# Tuning a minibinder against ClpB

The target is the ATP-dependent chaperone ClpB from Marinithermus hydrothermalis, or possibly one domain of it.

Target sequence: MMQGMQHLDQTLYYLGRTDKEGTLDLVYLQGPEGKLAVVFTTRAGSEKVRPLIPYEVGAGLVVYAAKDWRDKEVLFRLMWDQGARQYLVDLDPEAKGKVRVYTVEEALAYIESHKRNSSCL

Starting binder: SKENKFMERVLAKLNFLKAYIKKMPDQKRAIEAIMELADDFLSEEKKEKIKKKMEEAKNDPEKFREFVKEALREILKAMFIFPGEKNQ

Folding the sequences together gives this model.
Amino acid sequence: MMQGMQHLDQTLYYLGRTDKEGTLDLVYLQGPEGKLAVVFTTRAGSEKVRPLIPYEVGAGLVVYAAKDWRDKEVLFRLMWDQGARQYLVDLDPEAKGKVRVYTVEEALAYIESHKRNSSCL
Amino acid sequence: SKENKFMERVLAKLNFLKAYIKKMPDQKRAIEAIMELADDFLSEEKKEKIKKKMEEAKNDPEKFREFVKEALREILKAMFIFPGEKNQ
Repeated sequence: MMQGMQHLDQTLYYLGRTDKEGTLDLVYLQGPEGKLAVVFTTRAGSEKVRPLIPYEVGAGLVVYAAKDWRDKEVLFRLMWDQGARQYLVDLDPEAKGKVRVYTVEEALAYIESHKRNSSCL
Repeated sequence: SKENKFMERVLAKLNFLKAYIKKMPDQKRAIEAIMELADDFLSEEKKEKIKKKMEEAKNDPEKFREFVKEALREILKAMFIFPGEKNQ
């Protein structure tokens, strides 16, 4: 069992928008080793971050939900396809606690193992 | 954990600046936070523009508060990556 991936056991929320070609584009942060995707374990958490994004660059952002394992697989594969290799959970600019960066590859492995278990019921 | 510490420091500075706008407690600390974030995220051209605006505002508390709002806004625009704007 992969430690620290339990955020994947619940509905995840994320920010994105459709570009002019109809592709869903996710919001990323600049990190020292490349772009970081962002997911949230509550809708309220995602709404707390949305106002931090200046309108000039953040217009049209919508909160989406990934409820089942298929949704989560689509989300994390999209991150990979858009060049992200890492992500944050519950980004909170008001928190003073530790921040943990996760890898998209580990999340995909966790999702795959739980899709298998879910199918077996 | 280099990414962990980087993001922790960034969030701490953002949190401080948001609170600063409300109460304006420590101008020196606000300047330090802005310049450190600018160094992390802004081009040299934009950093020089921020320095110039800072010097114009530093002696007027209300002008300085507006400067902090503007600087934070520019930093936040640079922190977020959107398709079609910055790919590399």

Nothing was measured at the bench: every structure and every effect on binding here is a computed prediction.

Step 1. In the F82L variant, predicted binding was about as strong as in the starting design. Phe82, in a binder loop, had rested against the target's Arg17, Val27, Val57 and Leu61. Leucine kept both valines and reached Ile53 but let go of Leu61 and Arg17, the latter passing to the binder's Pro83. This mostly greasy patch apparently accepted an aliphatic side chain as readily as a ring. The starting design remained the current lead.

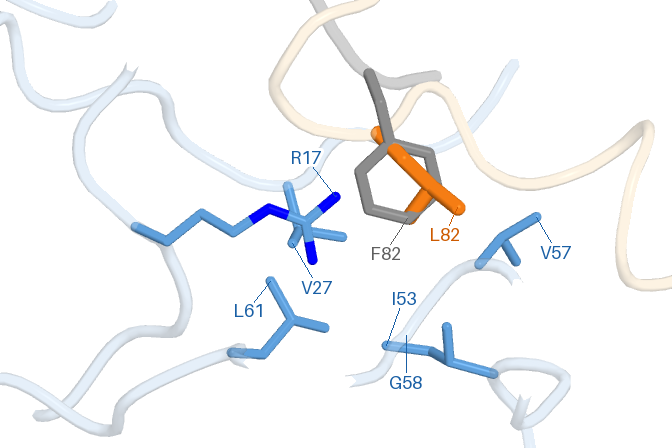
F82L beside the target's Arg17, Val27, Ile53, Val57 and Leu61, with the old side chain in gray, the new one in orange and target residues in blue. The close-ups each come from a single predicted structure, whose polar contacts are dashed; a bond that most other predictions lack is treated as absent in the text.

Step 2. F6Y with F80K was likely very detrimental to binding, relative to the current lead. Phe6, in the binder's first helix, had lain against the target's Pro32, and loop residue Phe80 against its Val27, Leu29 and Ile53. The variant could not be placed on the target with confidence. Burying a charged lysine among those hydrophobic residues would be costly, though the two replacements were not separated. Neither was kept.

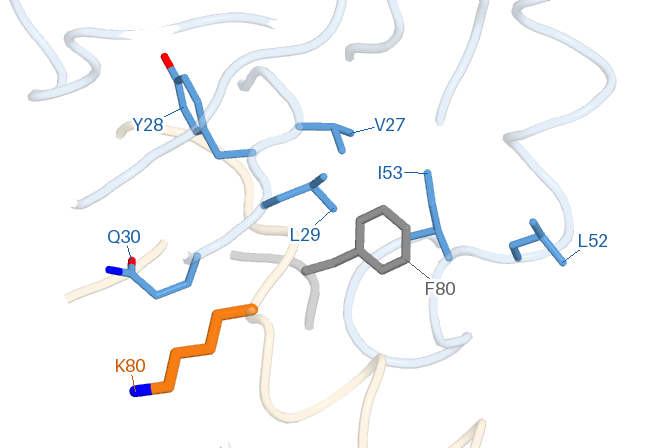
F80K with the target's Val27, Leu29, Leu52 and Ile53.

Step 3. For predicted binding, E3L with K18H was inconsequential. In the first helix, Glu3 had hydrogen-bonded to the target's Gln86 while sitting near the like charge of its Glu33. Leucine removed both the bond and the repulsion, and settled against the target's Pro32, Leu36 and Val101. His18 met the target's Leu52, which Lys18 had only grazed, while the binder's Lys77 lost the target's Val57. Gains and losses may have cancelled, and the current lead stood.

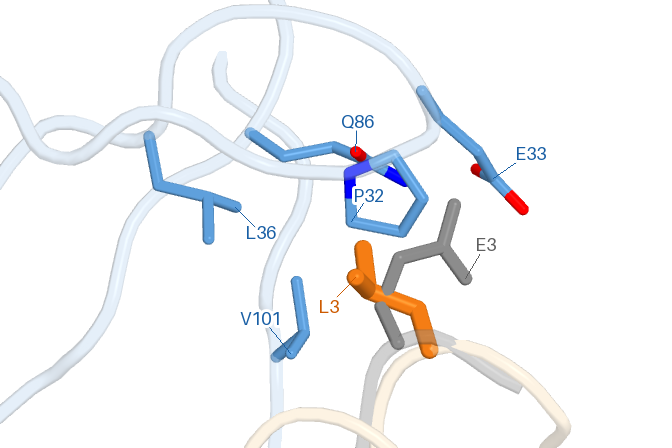
E3L among the target's Pro32, Glu33, Leu36, Gln86 and Val101.

Step 4. Next came E8G with K18R, and predicted affinity improved. Gly8 gave up the glutamate's contact with the target's Lys98 and its hydrogen bond to the Val99 backbone, while Arg18 leaned on the target's Leu52. The start of the binder also rearranged: Ser1 met the target's Tyr102, Lys2 made a backbone hydrogen bond with its Val101, and Glu3 moved from its Glu33 to its Lys98. Relief of that charge repulsion may have helped, but neither replacement could be credited alone. The pair became the current lead.

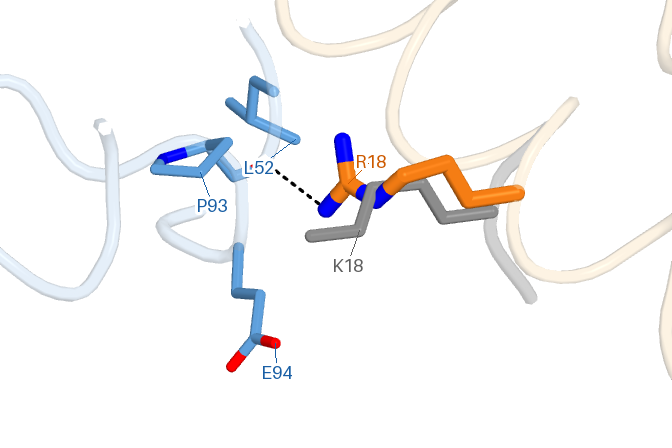
K18R near the target's Leu52, Pro93 and Glu94.

Step 5. In the variant with K2E, F6Y, F80W and F82Y, modelled binding was weaker than in the current lead. The pose shifted. Trp80 spread across a wider stretch of the target, including Tyr28, Pro54 and Leu91, and hydrogen-bonded to its Leu52 backbone. But Tyr82 lost the target's Arg17, Val27 and Leu61, Glu2 lost its hold on the target's Val101, and Glu3 returned to the target's Glu33. Tyr6 stayed on the target's Pro32. The bulky tryptophan may have won its contacts by displacing the rest of the binder. The set was dropped.

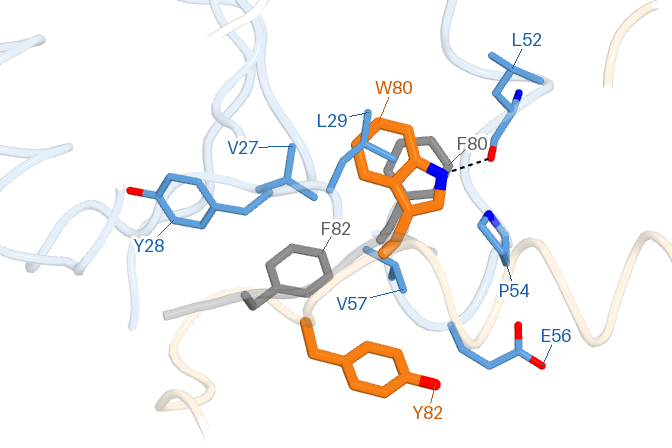
F80W and F82Y against the target's Val27, Tyr28, Leu29, Leu52, Pro54, Glu56 and Val57.

Step 6. L11A with F80M was expected to be strongly detrimental to binding. Leu11, in the first helix, had met the target's Leu91, and Phe80 had covered the nearby hydrophobic patch. No reliable binding pose emerged. Alanine is much shorter than leucine and methionine more flexible than phenylalanine, so either or both could have loosened this nonpolar core. The current lead was unchanged.

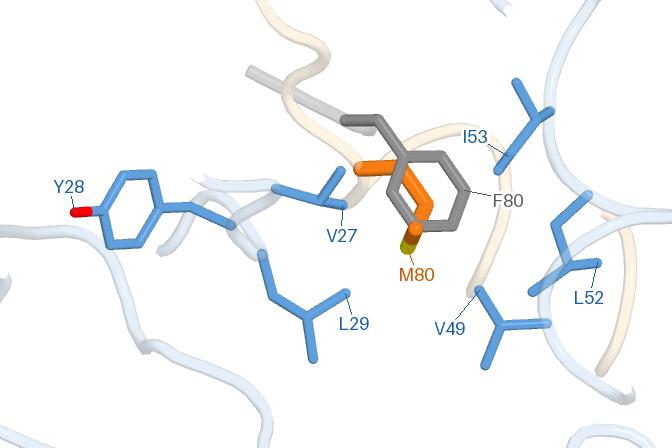
F80M with the target's Val27, Leu29, Val49, Leu52 and Ile53.

Step 7. For predicted binding, K77V was harmful. Lys77, in the binder's fourth helix, had stretched across the target's Pro54, Glu56 and Val57. Valine no longer reached Val57, and the binder's Phe82 slipped off the target's Leu61. Lysine probably suited this spot because its long stem can cover nonpolar surface while its positive tip sits near Glu56. Valine also tends to fit helices less well. The lysine stayed.

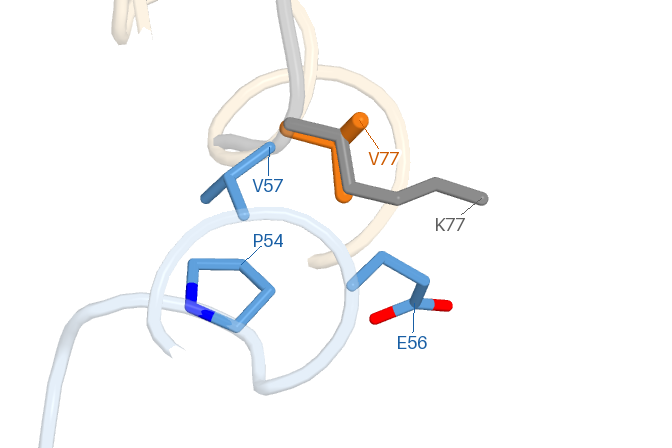
K77V facing the target's Pro54, Glu56 and Val57.

Step 8. L11E was tried alone, and predicted affinity worsened sharply. The leucine had lain against the target's Leu91, and with glutamate in its place the complex had no dependable pose. The likely cause was a charged group, which needs water or polar partners, entering a hydrophobic contact. The replacement was discarded.

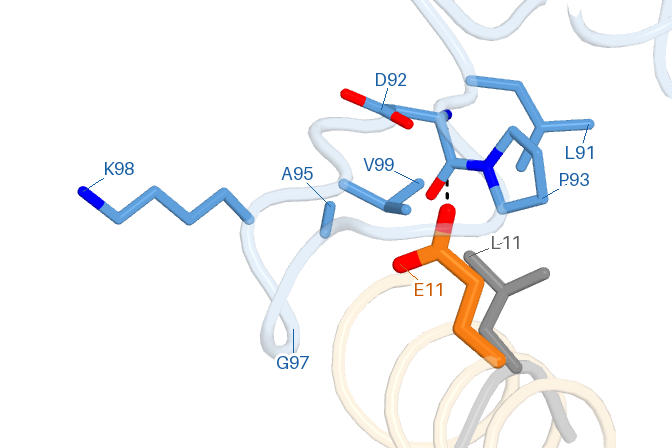
L11E near the target's Leu91, Asp92, Pro93 and Val99.

Step 9. In the variant with K2Y, M7V, F82Q and N87Q, computed binding was far weaker than in the current lead. Tyr2 added a hydrogen bond to the target's Gln86, but the shorter Val7 fell short of its Leu29. Gln82 exchanged all of the phenylalanine's packing for a hydrogen bond to the target's Glu56 backbone. Position 87 stayed off the interface, and the binder's Lys5 came close to the like charge of the target's Lys98. The new polar bonds seemed a poor trade for the lost hydrophobic cover, and nothing was kept.

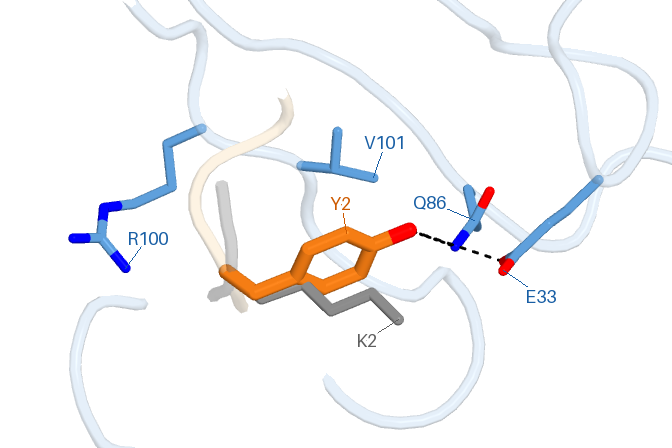
K2Y beside the target's Glu33, Gln86, Arg100 and Val101.

Step 10. M24G was likely beneficial for binding, relative to the current lead. Position 24 lies in a binder loop, and neither methionine nor glycine made lasting contact with the target, so the contacts did not explain the gain. Glycine can adopt backbone angles that other residues cannot, which might have eased the loop. This variant became the current lead.

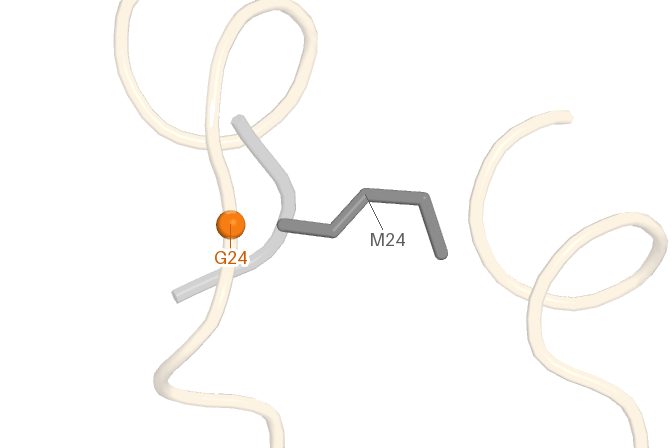
M24G, with no target residue close enough to be drawn.

Step 11. For modelled binding, S1W with M79W was harmful. In the current lead, Ser1 had hydrogen-bonded to the target's Arg100 and touched its Tyr102. Trp1 touched both but made no hydrogen bonds. Trp79, in the fourth helix, kept the backbone bond to the target's Gln30, added another hydrogen bond there and leaned on its Leu29. Losing the serine's bonds may have outweighed that extra packing, though either tryptophan could have been responsible. Both were set aside.

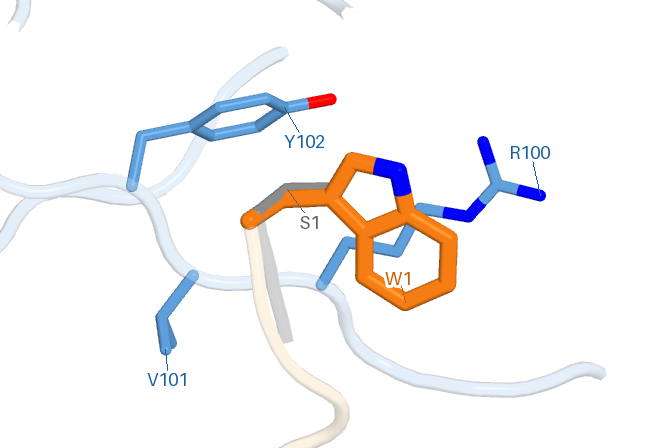
S1W with the target's Arg100, Val101 and Tyr102.

Step 12. With F6L, predicted affinity worsened. Leucine still touched the target's Pro32, while the binder's neighboring Met7 moved from the target's Leu29 to its Leu36. Flat aromatic rings stack well on proline, and leucine probably made a poorer version of the same contact. The current lead kept Phe6.

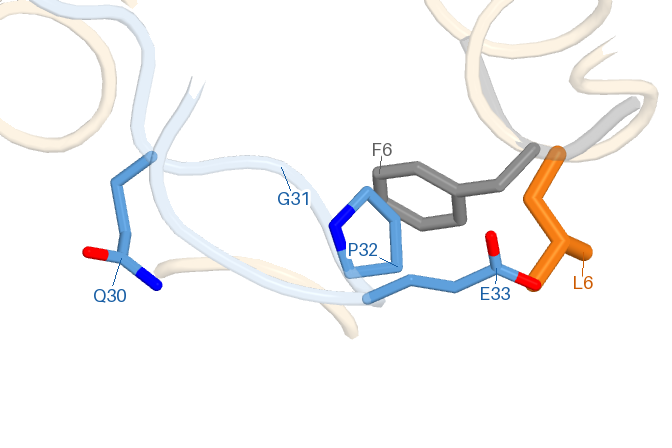
F6L next to the target's Gln30, Gly31, Pro32 and Glu33.

Step 13. In the variant with E3D, G8A, L76E and G84D, predicted binding was much weaker than in the current lead. Asp3 formed salt bridges with the target's Lys98 and Arg100, Ala8 settled on its Val99, and Asp84 made no lasting contact. Glu76, in the fourth helix, still touched the target's Pro54, but with a charged side chain where leucine had been. The binder's Arg18 also lost a salt bridge to the target's Glu94. Extra negative charge near the target's Pro54 and Glu56 was one plausible cause, though it was not isolated. None of these went forward.

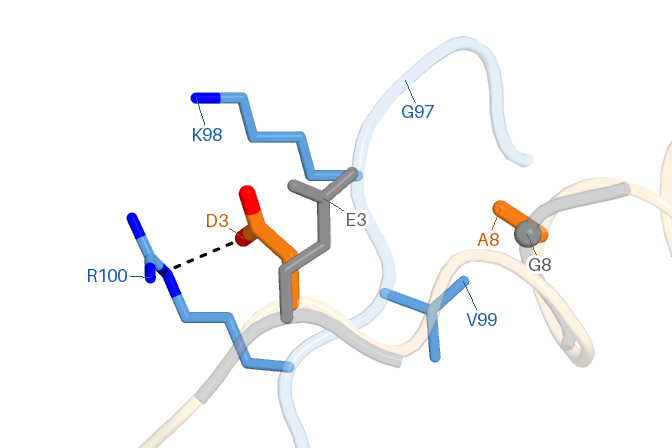
E3D and G8A along the target's Gly97, Lys98, Val99 and Arg100.

Step 14. S1D, E3R, F6Y and L76N together were likely very detrimental to binding. Arg3 left the target's Lys98 for a salt bridge with its Glu33, and Asp1 lost the serine's contacts. The backbone bonds from the binder's Lys2 and Asn4 to the target's Val101 and Val99 disappeared, although Asn4 found new contacts nearby. Tyr6 remained on the target's Pro32 and Asn76 on its Pro54. The disturbed backbone pairing, or another polar residue at position 76, could have done the damage. The current lead stood.

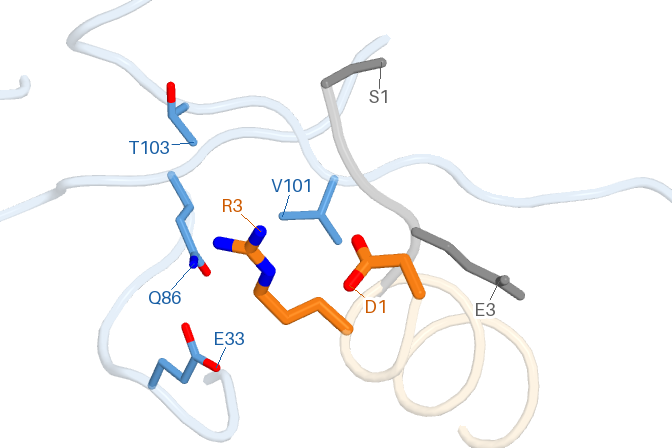
E3R and S1D near the target's Glu33, Gln86, Val101 and Thr103, with the old binder laid onto the new pose.

Step 15. For computed binding, K2Y with F80L was harmful. Tyr2 swapped the lysine's salt bridge with the target's Glu33 for hydrogen bonds to Glu33 and Gln86. Leu80 held only the target's Ile53, losing Val27 and Leu29, and the binder's Met7 and Phe82 lost the target's Leu29 and Leu61, respectively. Leucine may have been too small to fill the phenylalanine's site, though the lost salt bridge could also have counted. The pair was dropped.

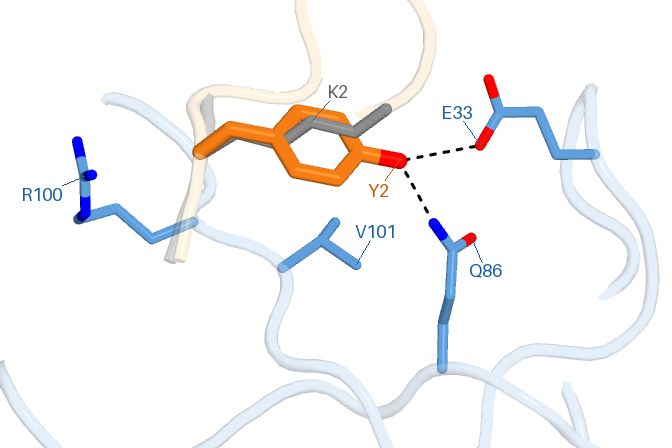
K2Y with the target's Glu33, Gln86, Arg100 and Val101.

Step 16. Next came E3V, N4A, K49R and M79I, and predicted affinity improved. Val3 nestled against the target's Pro32, Glu33, Leu36 and Val101, and Ala4 rested on its Val99. Ile79 kept the backbone bond with the target's Gln30 and added packing on its Leu29, while Arg49 stayed away from the interface. The binder's Met7, Phe80 and Ile81 picked up the target's Leu36, Val49 and Leu29, respectively. The backbone bonds from binder positions 2 and 4 were lost, so they were evidently not essential. Better nonpolar packing may have more than compensated, though no single replacement could be credited. The whole set entered the current lead.

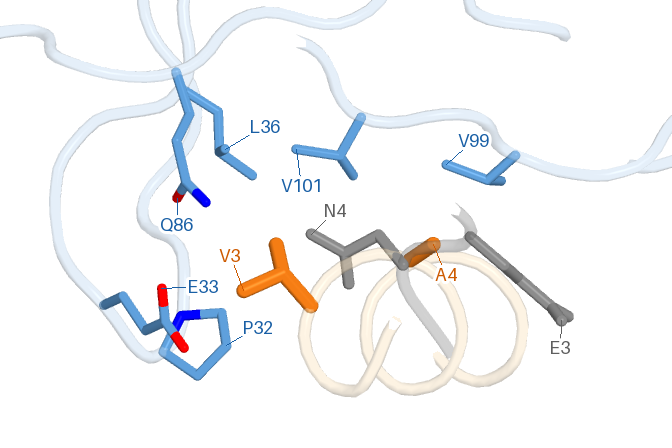
E3V and N4A among the target's Pro32, Glu33, Leu36, Val99 and Val101, with the old binder laid onto the new pose.

Step 17. In the variant with S1A and L11E, modelled binding was far weaker than in the current lead. Ser1 had only brushed the target's Val101, so alanine had little to lose. Glu11 touched the target's Leu91 and hydrogen-bonded to its Asp92 backbone, while the binder's Ala4 lost the target's Val99 and Arg18 lost its bond to the target's Pro93 backbone. Given step 8, the glutamate was the likelier cause, with a hydrogen bond seemingly unable to pay for burying its charge. Neither replacement was kept.

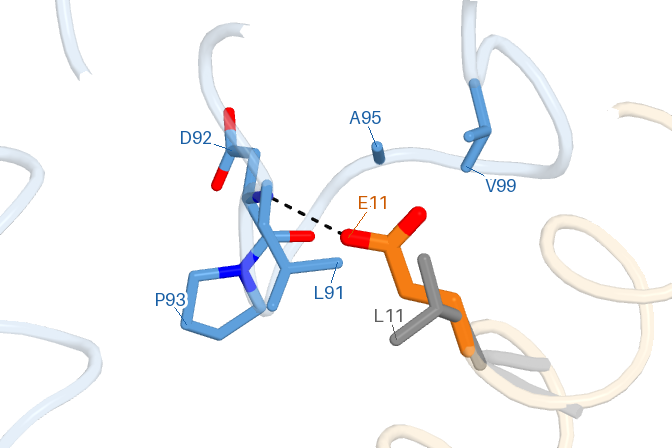
L11E beside the target's Leu91, Asp92, Pro93, Ala95 and Val99.

Step 18. R18S, L76I, I81M and F82Y together were expected to be strongly detrimental to binding. The short Ser18 lost both the target's Leu52 and the hydrogen bond to its Pro93 backbone. Tyr82 gained a bond to the target's Val57 backbone but left its Val27 and Leu61, as in step 5. Ile76 and Met81 kept their predecessors' contacts. The losses pointed to positions 18 and 82 without separating them, and the current lead stayed.

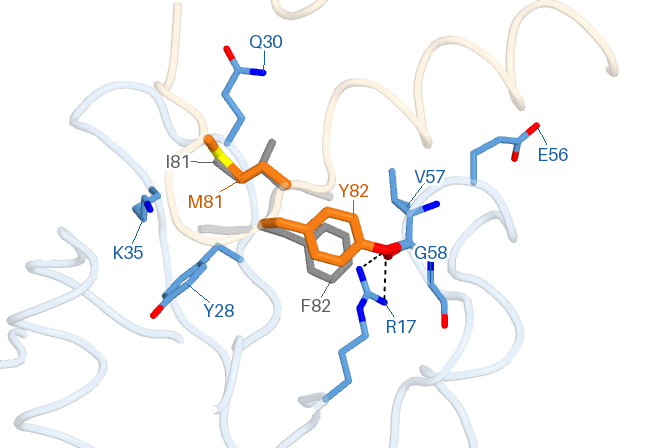
I81M and F82Y with the target's Arg17, Tyr28, Gln30, Lys35, Glu56 and Val57.

The best design overall came from step 16 and carried E3V, N4A, E8G, K18R, M24G, K49R and M79I. It was predicted to bind far better than the starting design, with a confidently modelled interface.

Final binder: SKVAKFMGRVLAKLNFLRAYIKKGPDQKRAIEAIMELADDFLSEEKKERIKKKMEEAKNDPEKFREFVKEALREILKAIFIFPGEKNQ

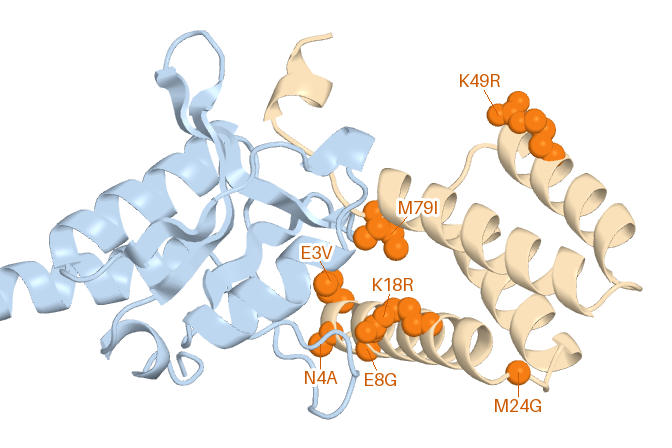
The whole final complex, with the target in pale blue, the binder in pale orange and side chains that differ from the start as orange spheres.

The predictions favored a largely hydrophobic grip in two parts. In one, binder residues 79 to 82 ran along the target's strand from Val27 to Gln30, with backbone hydrogen bonds from Ile79 to Gln30 and from Ile81 to Tyr28. Phenylalanine looked the safest choice at position 80, although its alternatives were only tried alongside other replacements. Position 82 took phenylalanine or leucine. Just before this stretch, the binder's Leu76 covered the target's Pro54, and its long, positive Arg73 and Lys77 suited the target's Glu56.

In the other part, the binder's first helix did best with Phe6 on the target's Pro32 and Leu11 on its Leu91. The best design also had compact nonpolar residues at positions 3 and 4, Met7 against the target's Leu29 and Leu36, and Arg18 reaching its Leu52 and Pro93. Away from the interface, glycine was favored at position 24.

The clearest things to avoid were glutamate at binder position 11, leucine at 6 and valine at 77. Polar or charged side chains at 76, 80 and 82 appeared only in variants predicted to bind worse, as did tryptophans. New hydrogen bonds and salt bridges did not rescue variants that gave up hydrophobic packing, so the predictions favored keeping that packing first.